Scientist: A phenylalanine on a helix of our target, a eukaryotic RNA helicase, sits between the two helices of a 63-residue minibinder.

The target sequence is: MQKERSKLPSWEMRAVITAALEMYNVIIVCGMTGCGKTTQVPQFILDDALRSEHFNVNIVCTQPRRISAISVAERVAQERGEVPGKIVGYQIRLDGEVSNLTRLLFCTTGIVLRRLESDPDLEGVTHIIVDEVHERSEQSDFLLLVLKKLLVRRPDLRVILMSATIDAQLFSEYFSNCPVIEIPGKYIVQLVL

The starting binder is: DEDEEEEDDRLMEFLLKGFDRYLDYEEGESDDEEDEEFVREFERMLDRLLRRHFGLPDDDDDR

Folding the sequences together gives this model.
Amino acid sequence: MQKERSKLPSWEMRAVITAALEMYNVIIVCGMTGCGKTTQVPQFILDDALRSEHFNVNIVCTQPRRISAISVAERVAQERGEVPGKIVGYQIRLDGEVSNLTRLLFCTTGIVLRRLESDPDLEGVTHIIVDEVHERSEQSDFLLLVLKKLLVRRPDLRVILMSATIDAQLFSEYFSNCPVIEIPGKYIVQLVL
Amino acid sequence: DEDEEEEDDRLMEFLLKGFDRYLDYEEGESDDEEDEEFVREFERMLDRLLRRHFGLPDDDDDR
């Protein structure tokens, strides 16, 4: 019965990701579907901030699709023993679960783009995560352009790009050769009692 | 090049101020003729900006 431990790919990378965000304004996290990056990376950032008593943390994670924003928020809230609308929320066009307690917001890309018209500096946001950048949608790519310009005005902002593919070199070069962190393998959960 | 940065800033400002209207049109909340003309200009400017920064593939050949 030697090592029957399932690999926990995203969990093993927790310390690497949080340490990189102390050194770099932009990072890229790559991992295959099922590695857990979408549900776990935002929580690594949140938990690190709360453990460090940085209660001003304000994380926005964009999803390209309404149902993804809702379902990820519901899954993350469930993992934390909550319903959406407390620490973890979501916002899509004309619908959402958000409160003054919310520190991690999953939303569609369009929500951020609409916000930028009246709030060009994303005031109060400490971290922005752009998920699924490998899909190369026009909204996602435009948001990246805006974020690159914003980082000049907001060097305190942290930008995290997440990709399911290894073609992150385009994005790394665009962001001045920012580091690329690859989450190995699949997320495997084994319940043996 | 400073001239390209100034053009990029103008394009980004135009696009940022227009995204709410553009997204409303795509969601079917408007069928106004002026919105159709706005959307065509918006998409042209967006495509031009993205090609400059990312070298996006020409999707006209995929028709």

What surrounds that ring?

Colleague: That is target Phe142, and around it are binder Leu15, Leu16 and Phe19 from helix 1, and Leu46, Leu49 and Leu50 from helix 2. Farther out, acidic binder residues pair with target Arg93, Arg114 and Lys149. Every residue we discuss numbered above 63 is the target's. All structures and binding outcomes here come from computational prediction, not measurement. Each variant is compared with the parent, the best design so far.

Scientist: What does Leu16Ile + Tyr22Gln + Leu49Lys do?

Colleague: Predicted binding is greatly reduced. Ile16 keeps Leu116 and Phe142 and adds Glu117, while Gln22 gives up only a faint touch on Glu138. Lys49 retains Leu145 but loses Phe142. That loss is a plausible cause, though the edits aren't separated here.

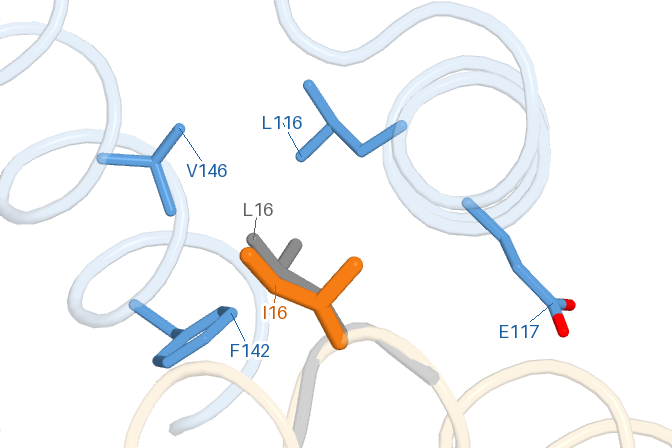
Leu16Ile beside target Leu116, Glu117 and Phe142, with the old side chain gray, the new one orange and target residues blue. In every panel, a dashed line is a polar contact in that particular model; the description keeps to bonds found in a majority of the models.

Scientist: And Leu49Arg alone?

Colleague: It is expected to be a much weaker binder. Like lysine, arginine holds Leu145 and lets go of Phe142. Binder Met12 now reaches the ring and Asp8 pairs with Lys149, without making up the difference. A charged side chain seems poorly suited to this hydrophobic patch.

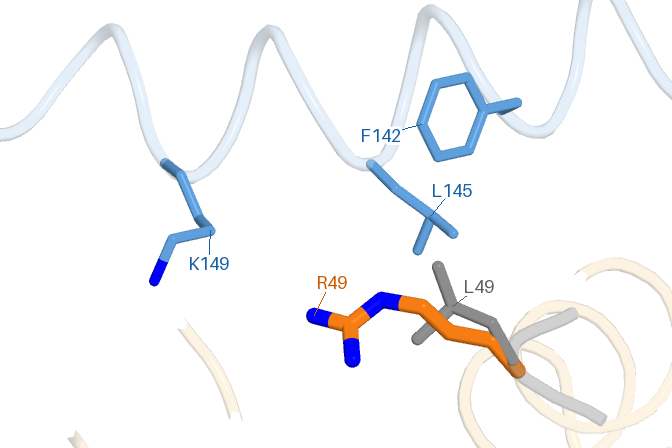
Leu49Arg with target Phe142, Leu145 and Lys149.

Scientist: How about Phe19Val + Asp20Glu + Leu23Ile, all on helix 1?

Colleague: The calculation disfavors it. Val19 still meets Leu113 but misses Phe142, as do binder Leu49 and Leu50. Glu20 loses the salt bridge and backbone hydrogen bond to Arg114 while staying near the negative Glu117. Ile23 adds Leu113 and Gln139, apparently too little compensation.

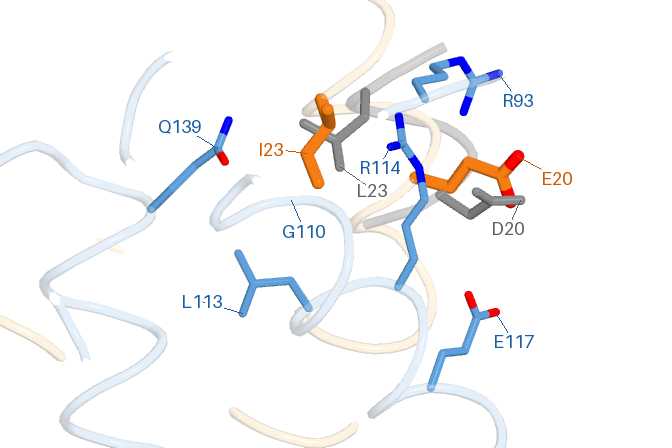
Leu23Ile and Asp20Glu with target Gly110, Leu113, Arg114, Glu117 and Gln139.

Scientist: What happens with Leu15Ala + Phe19His + Leu46Ile?

Colleague: Predicted binding falls sharply. All three original side chains lie against Phe142, so shrinking one, making another polar and reshaping the third may disrupt its enclosure. The variant can't be placed reliably, so its contacts are unknown.

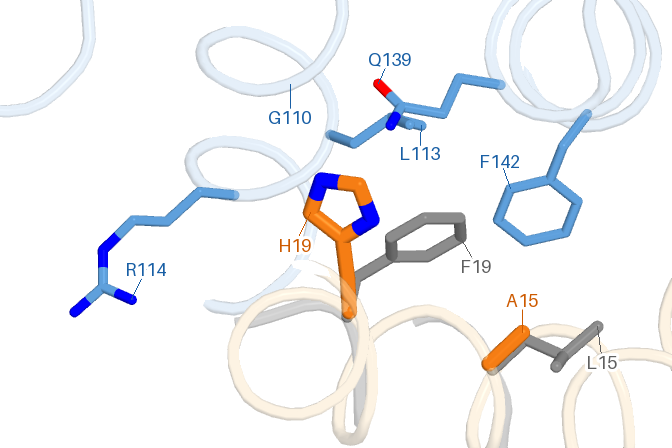
Phe19His and Leu15Ala with target Leu113, Gln139 and Phe142.

Scientist: And Glu27Tyr, late in helix 1?

Colleague: This variant is expected to be a weaker binder. Tyrosine rests against Arg93 but cannot replace glutamate's salt bridge to Arg114. Binder Asp20 also loses its backbone hydrogen bond to Arg114, although Glu29 picks up Arg93. Negative charge probably suits position 27.

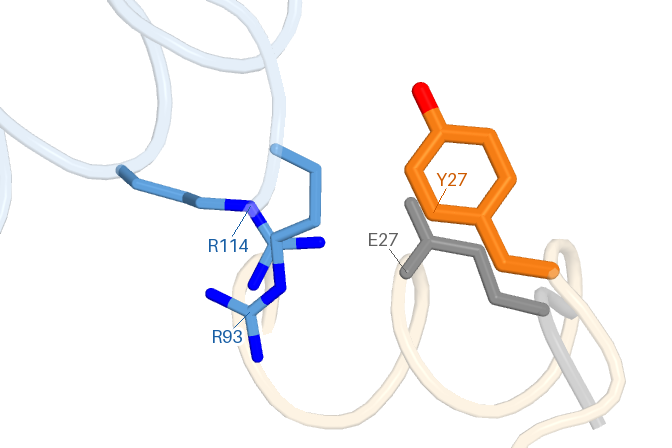
Glu27Tyr with target Arg93 and Arg114.

Scientist: What about Lys17Ala on the same helix?

Colleague: Predicted binding is essentially unchanged. Either residue only grazes Glu117, so there seems little to gain or lose. The starting design remains the parent.

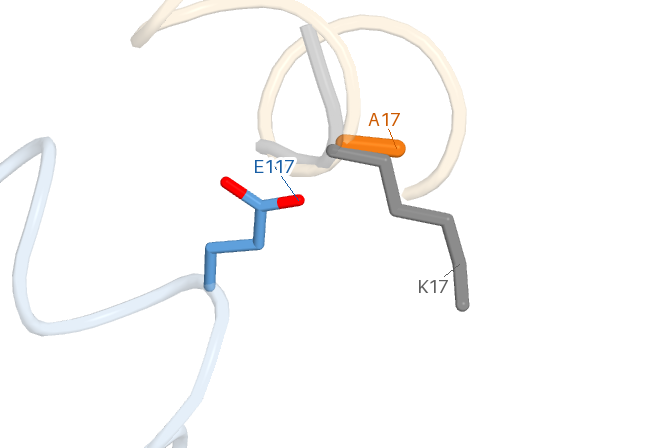
Lys17Ala with target Glu117.

Scientist: How does Met12Gln + Leu46Tyr + Phe54Tyr fare?

Colleague: It is strongly disfavored by the calculation, with no dependable bound arrangement. In the parent, Met12 touches Val146 and Lys149, Leu46 touches Glu138 and Phe142, and Phe54 on helix 2 nestles among Asp141, Leu144, Leu145, Leu170 and Tyr174. Extra polarity or bulk could upset any of these spots.

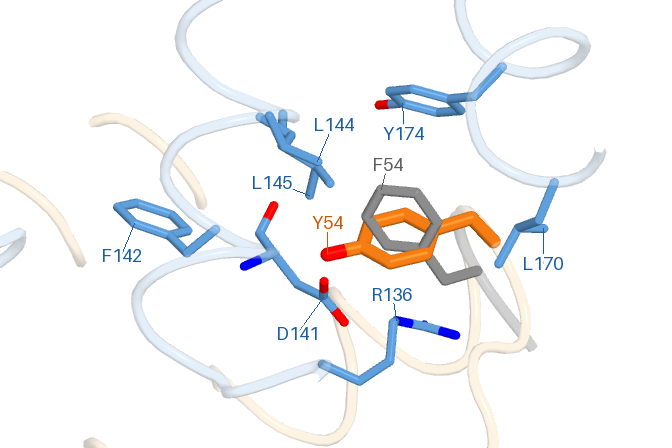
Phe54Tyr, laid onto the parent's pose, with target Asp141, Leu144, Leu145, Leu170 and Tyr174.

Scientist: And Leu15Gln + Leu16Asn + Asp20Glu?

Colleague: A much weaker binder is expected, and its placement is again uncertain. Amides replace two leucines that cover Phe142, one also meeting Leu116, and the acid paired with Arg114 grows longer. Lost hydrophobic cover is a likely reason, but Glu20 may contribute.

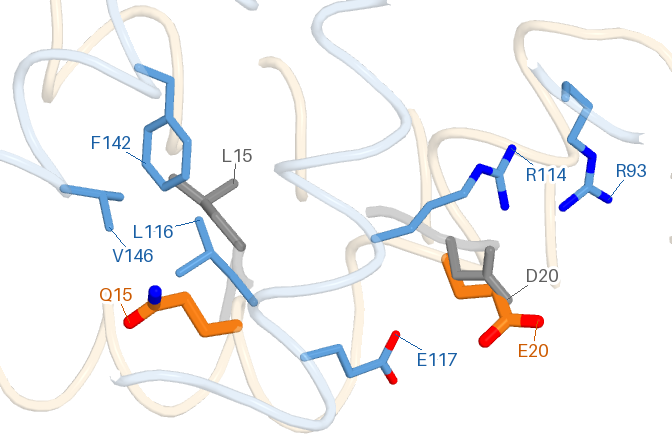
Asp20Glu and Leu15Gln with target Arg114, Leu116, Glu117 and Phe142.

Scientist: What comes of Glu5Leu + Glu29Trp + Phe54Leu?

Colleague: Predicted binding stays about level, so the parent stands. Leu5 on helix 1 drops a marginal contact with Lys149, and Trp29 in the loop gains Arg93 and Leu94. Leu54 loses Leu144 and Leu170, but it and binder Gly55 form backbone hydrogen bonds to Arg136. Binder His53 loses its hydrogen bond to Tyr174. Gains and losses may cancel.

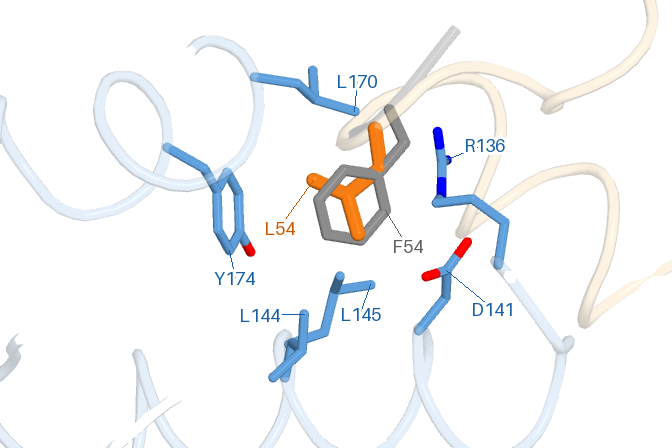
Phe54Leu with target Arg136, Asp141, Leu145 and Tyr174.

Scientist: What about Phe19Met alone?

Colleague: Predicted binding is improved, and this becomes the parent. Methionine touches Leu113 and Phe142 just as phenylalanine does, and binder Asp20 loses its backbone hydrogen bond to Arg114, so the contacts don't explain the gain. Perhaps a flexible hydrophobic chain fits the gap more comfortably.

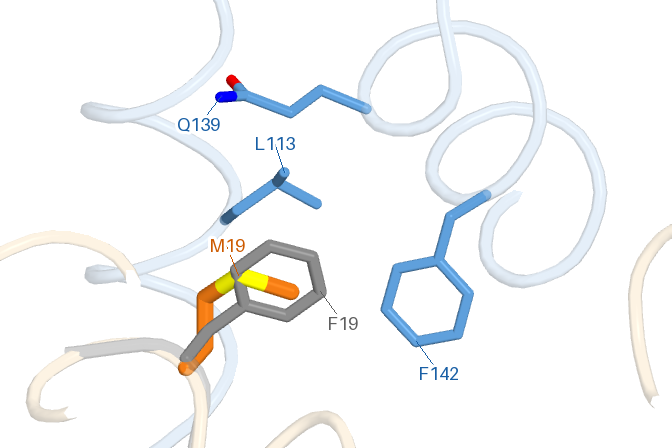
Phe19Met with target Leu113, Gln139 and Phe142.

Scientist: From there, what does Met19Leu + Leu23Ala + Glu27Tyr do?

Colleague: The calculation heavily disfavors it. Leu19, like valine earlier, keeps Leu113 but misses Phe142. Ala23 leaves Gly110 and only brushes the arginines. Tyr27 forfeits this parent's salt bridges to both Arg93 and Arg114, and binder Asp24 loses its bridge to Arg114. Helix 1 seems to loosen in several places at once.

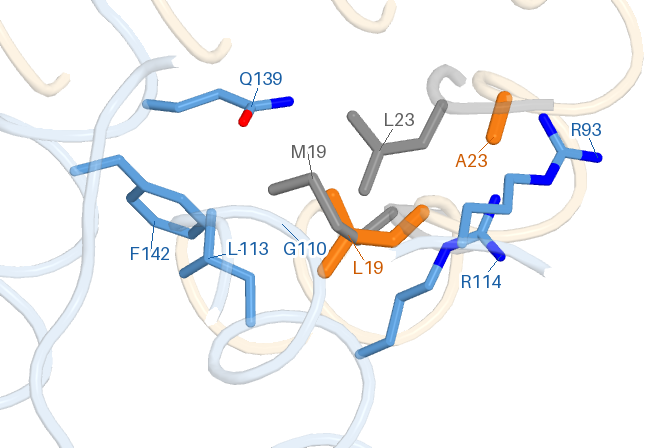
Met19Leu and Leu23Ala with target Gly110, Leu113, Arg114 and Phe142.

Scientist: And Leu56Tyr, in the loop after helix 2?

Colleague: There is no appreciable change in predicted binding, and the edit isn't kept. Leucine hardly reaches Arg136, whereas tyrosine lies against it and hydrogen-bonds to Asp141. Why those added contacts bring no benefit is unclear.

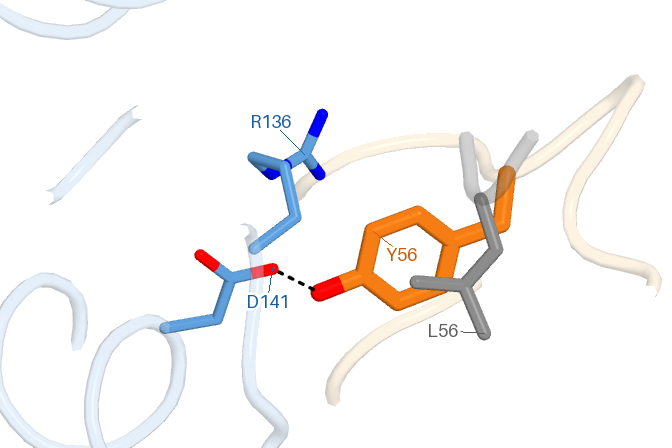
Leu56Tyr with target Arg136 and Asp141.

Scientist: How about Met12Tyr + Leu49Met + Phe54Val?

Colleague: Predicted binding is reduced. Tyr12 gains Phe142, but Met49 loses it, and binder Asp9 no longer pairs with Lys149. Val54 keeps only Asp141 and Tyr174, suggesting it is too short for the hydrophobic pocket. No single edit can be blamed.

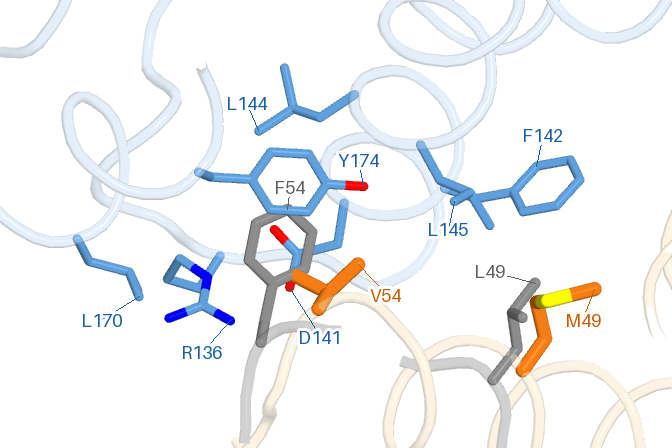
Phe54Val and Leu49Met with target Asp141, Phe142, Leu145 and Tyr174.

Scientist: What does Leu23Asn do?

Colleague: It is expected to be a far weaker binder. Asparagine hydrogen-bonds to Gln139 but abandons leucine's packing against Gly110 and Arg114. The salt bridges from binder Asp24 to Arg114 and Glu27 to Arg93 also disappear. Leucine may fill the space over the glycine and steady the neighboring charge pairs.

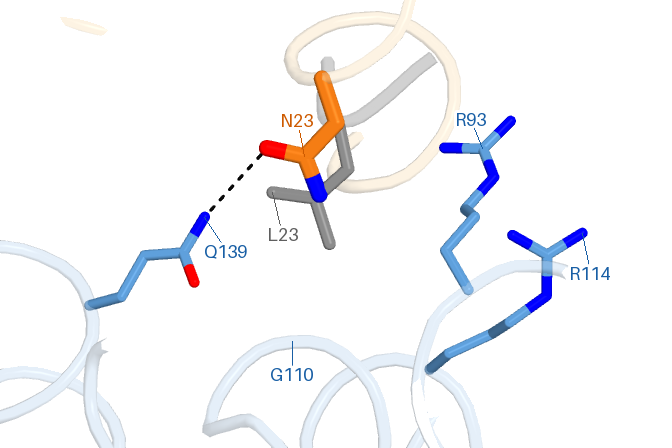
Leu23Asn with target Arg93, Gly110, Arg114 and Gln139.

Scientist: And Leu11Ile + Asp47Arg + Phe54Leu?

Colleague: This variant is favored by the calculation and becomes the parent. Position 11 on helix 1 makes no lasting target contact either way. On helix 2, Arg47 turns a like-charge encounter with Glu138 into a salt bridge. Leu54 again trades some pocket contacts for a backbone hydrogen bond to Arg136. The charge reversal is an appealing explanation, but no variant isolates it.

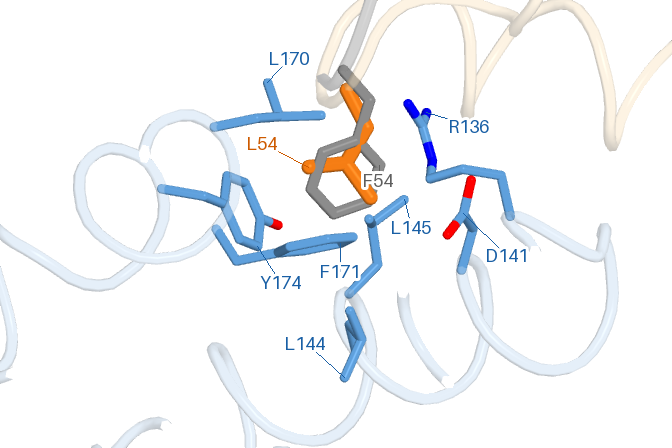
Phe54Leu with target Arg136, Asp141, Leu145, Phe171 and Tyr174.

Scientist: Which design is best overall?

Colleague: The one carrying Leu11Ile + Phe19Met + Asp47Arg + Phe54Leu. It is expected to be a stronger binder than the start, and its interface is confidently predicted.

Its sequence is: DEDEEEEDDRIMEFLLKGMDRYLDYEEGESDDEEDEEFVREFERMLRRLLRRHLGLPDDDDDR

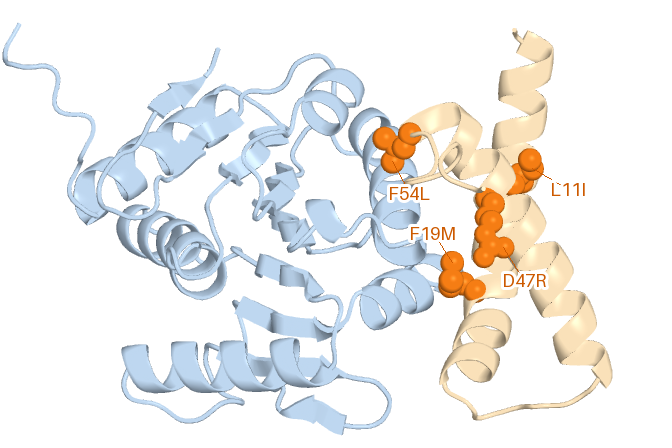
The whole final complex, with the target pale blue, the binder pale orange and side chains that differ from the start as orange spheres.

Scientist: So what does this target want from a binder?

Colleague: The predictions favor a hydrophobic collar around target Phe142 and Leu145: methionines at binder positions 12 and 19, and leucines at 15, 16, 46, 49 and 50. Within it, single edits support only Met19 and Leu49 directly. They also favor Leu23 over target Gly110, with acids at 20, 24 and 27 facing Arg93 and Arg114. Arginine at 47 plausibly complements Glu138, and position 54 accepts phenylalanine or leucine beside Tyr174.

They argue against positive charge at 49, a small polar residue at 23, losing the acid at 27, and combinations that make the collar smaller or more polar. An extra hydrogen bond at the edge is unlikely to repay lost hydrophobic packing.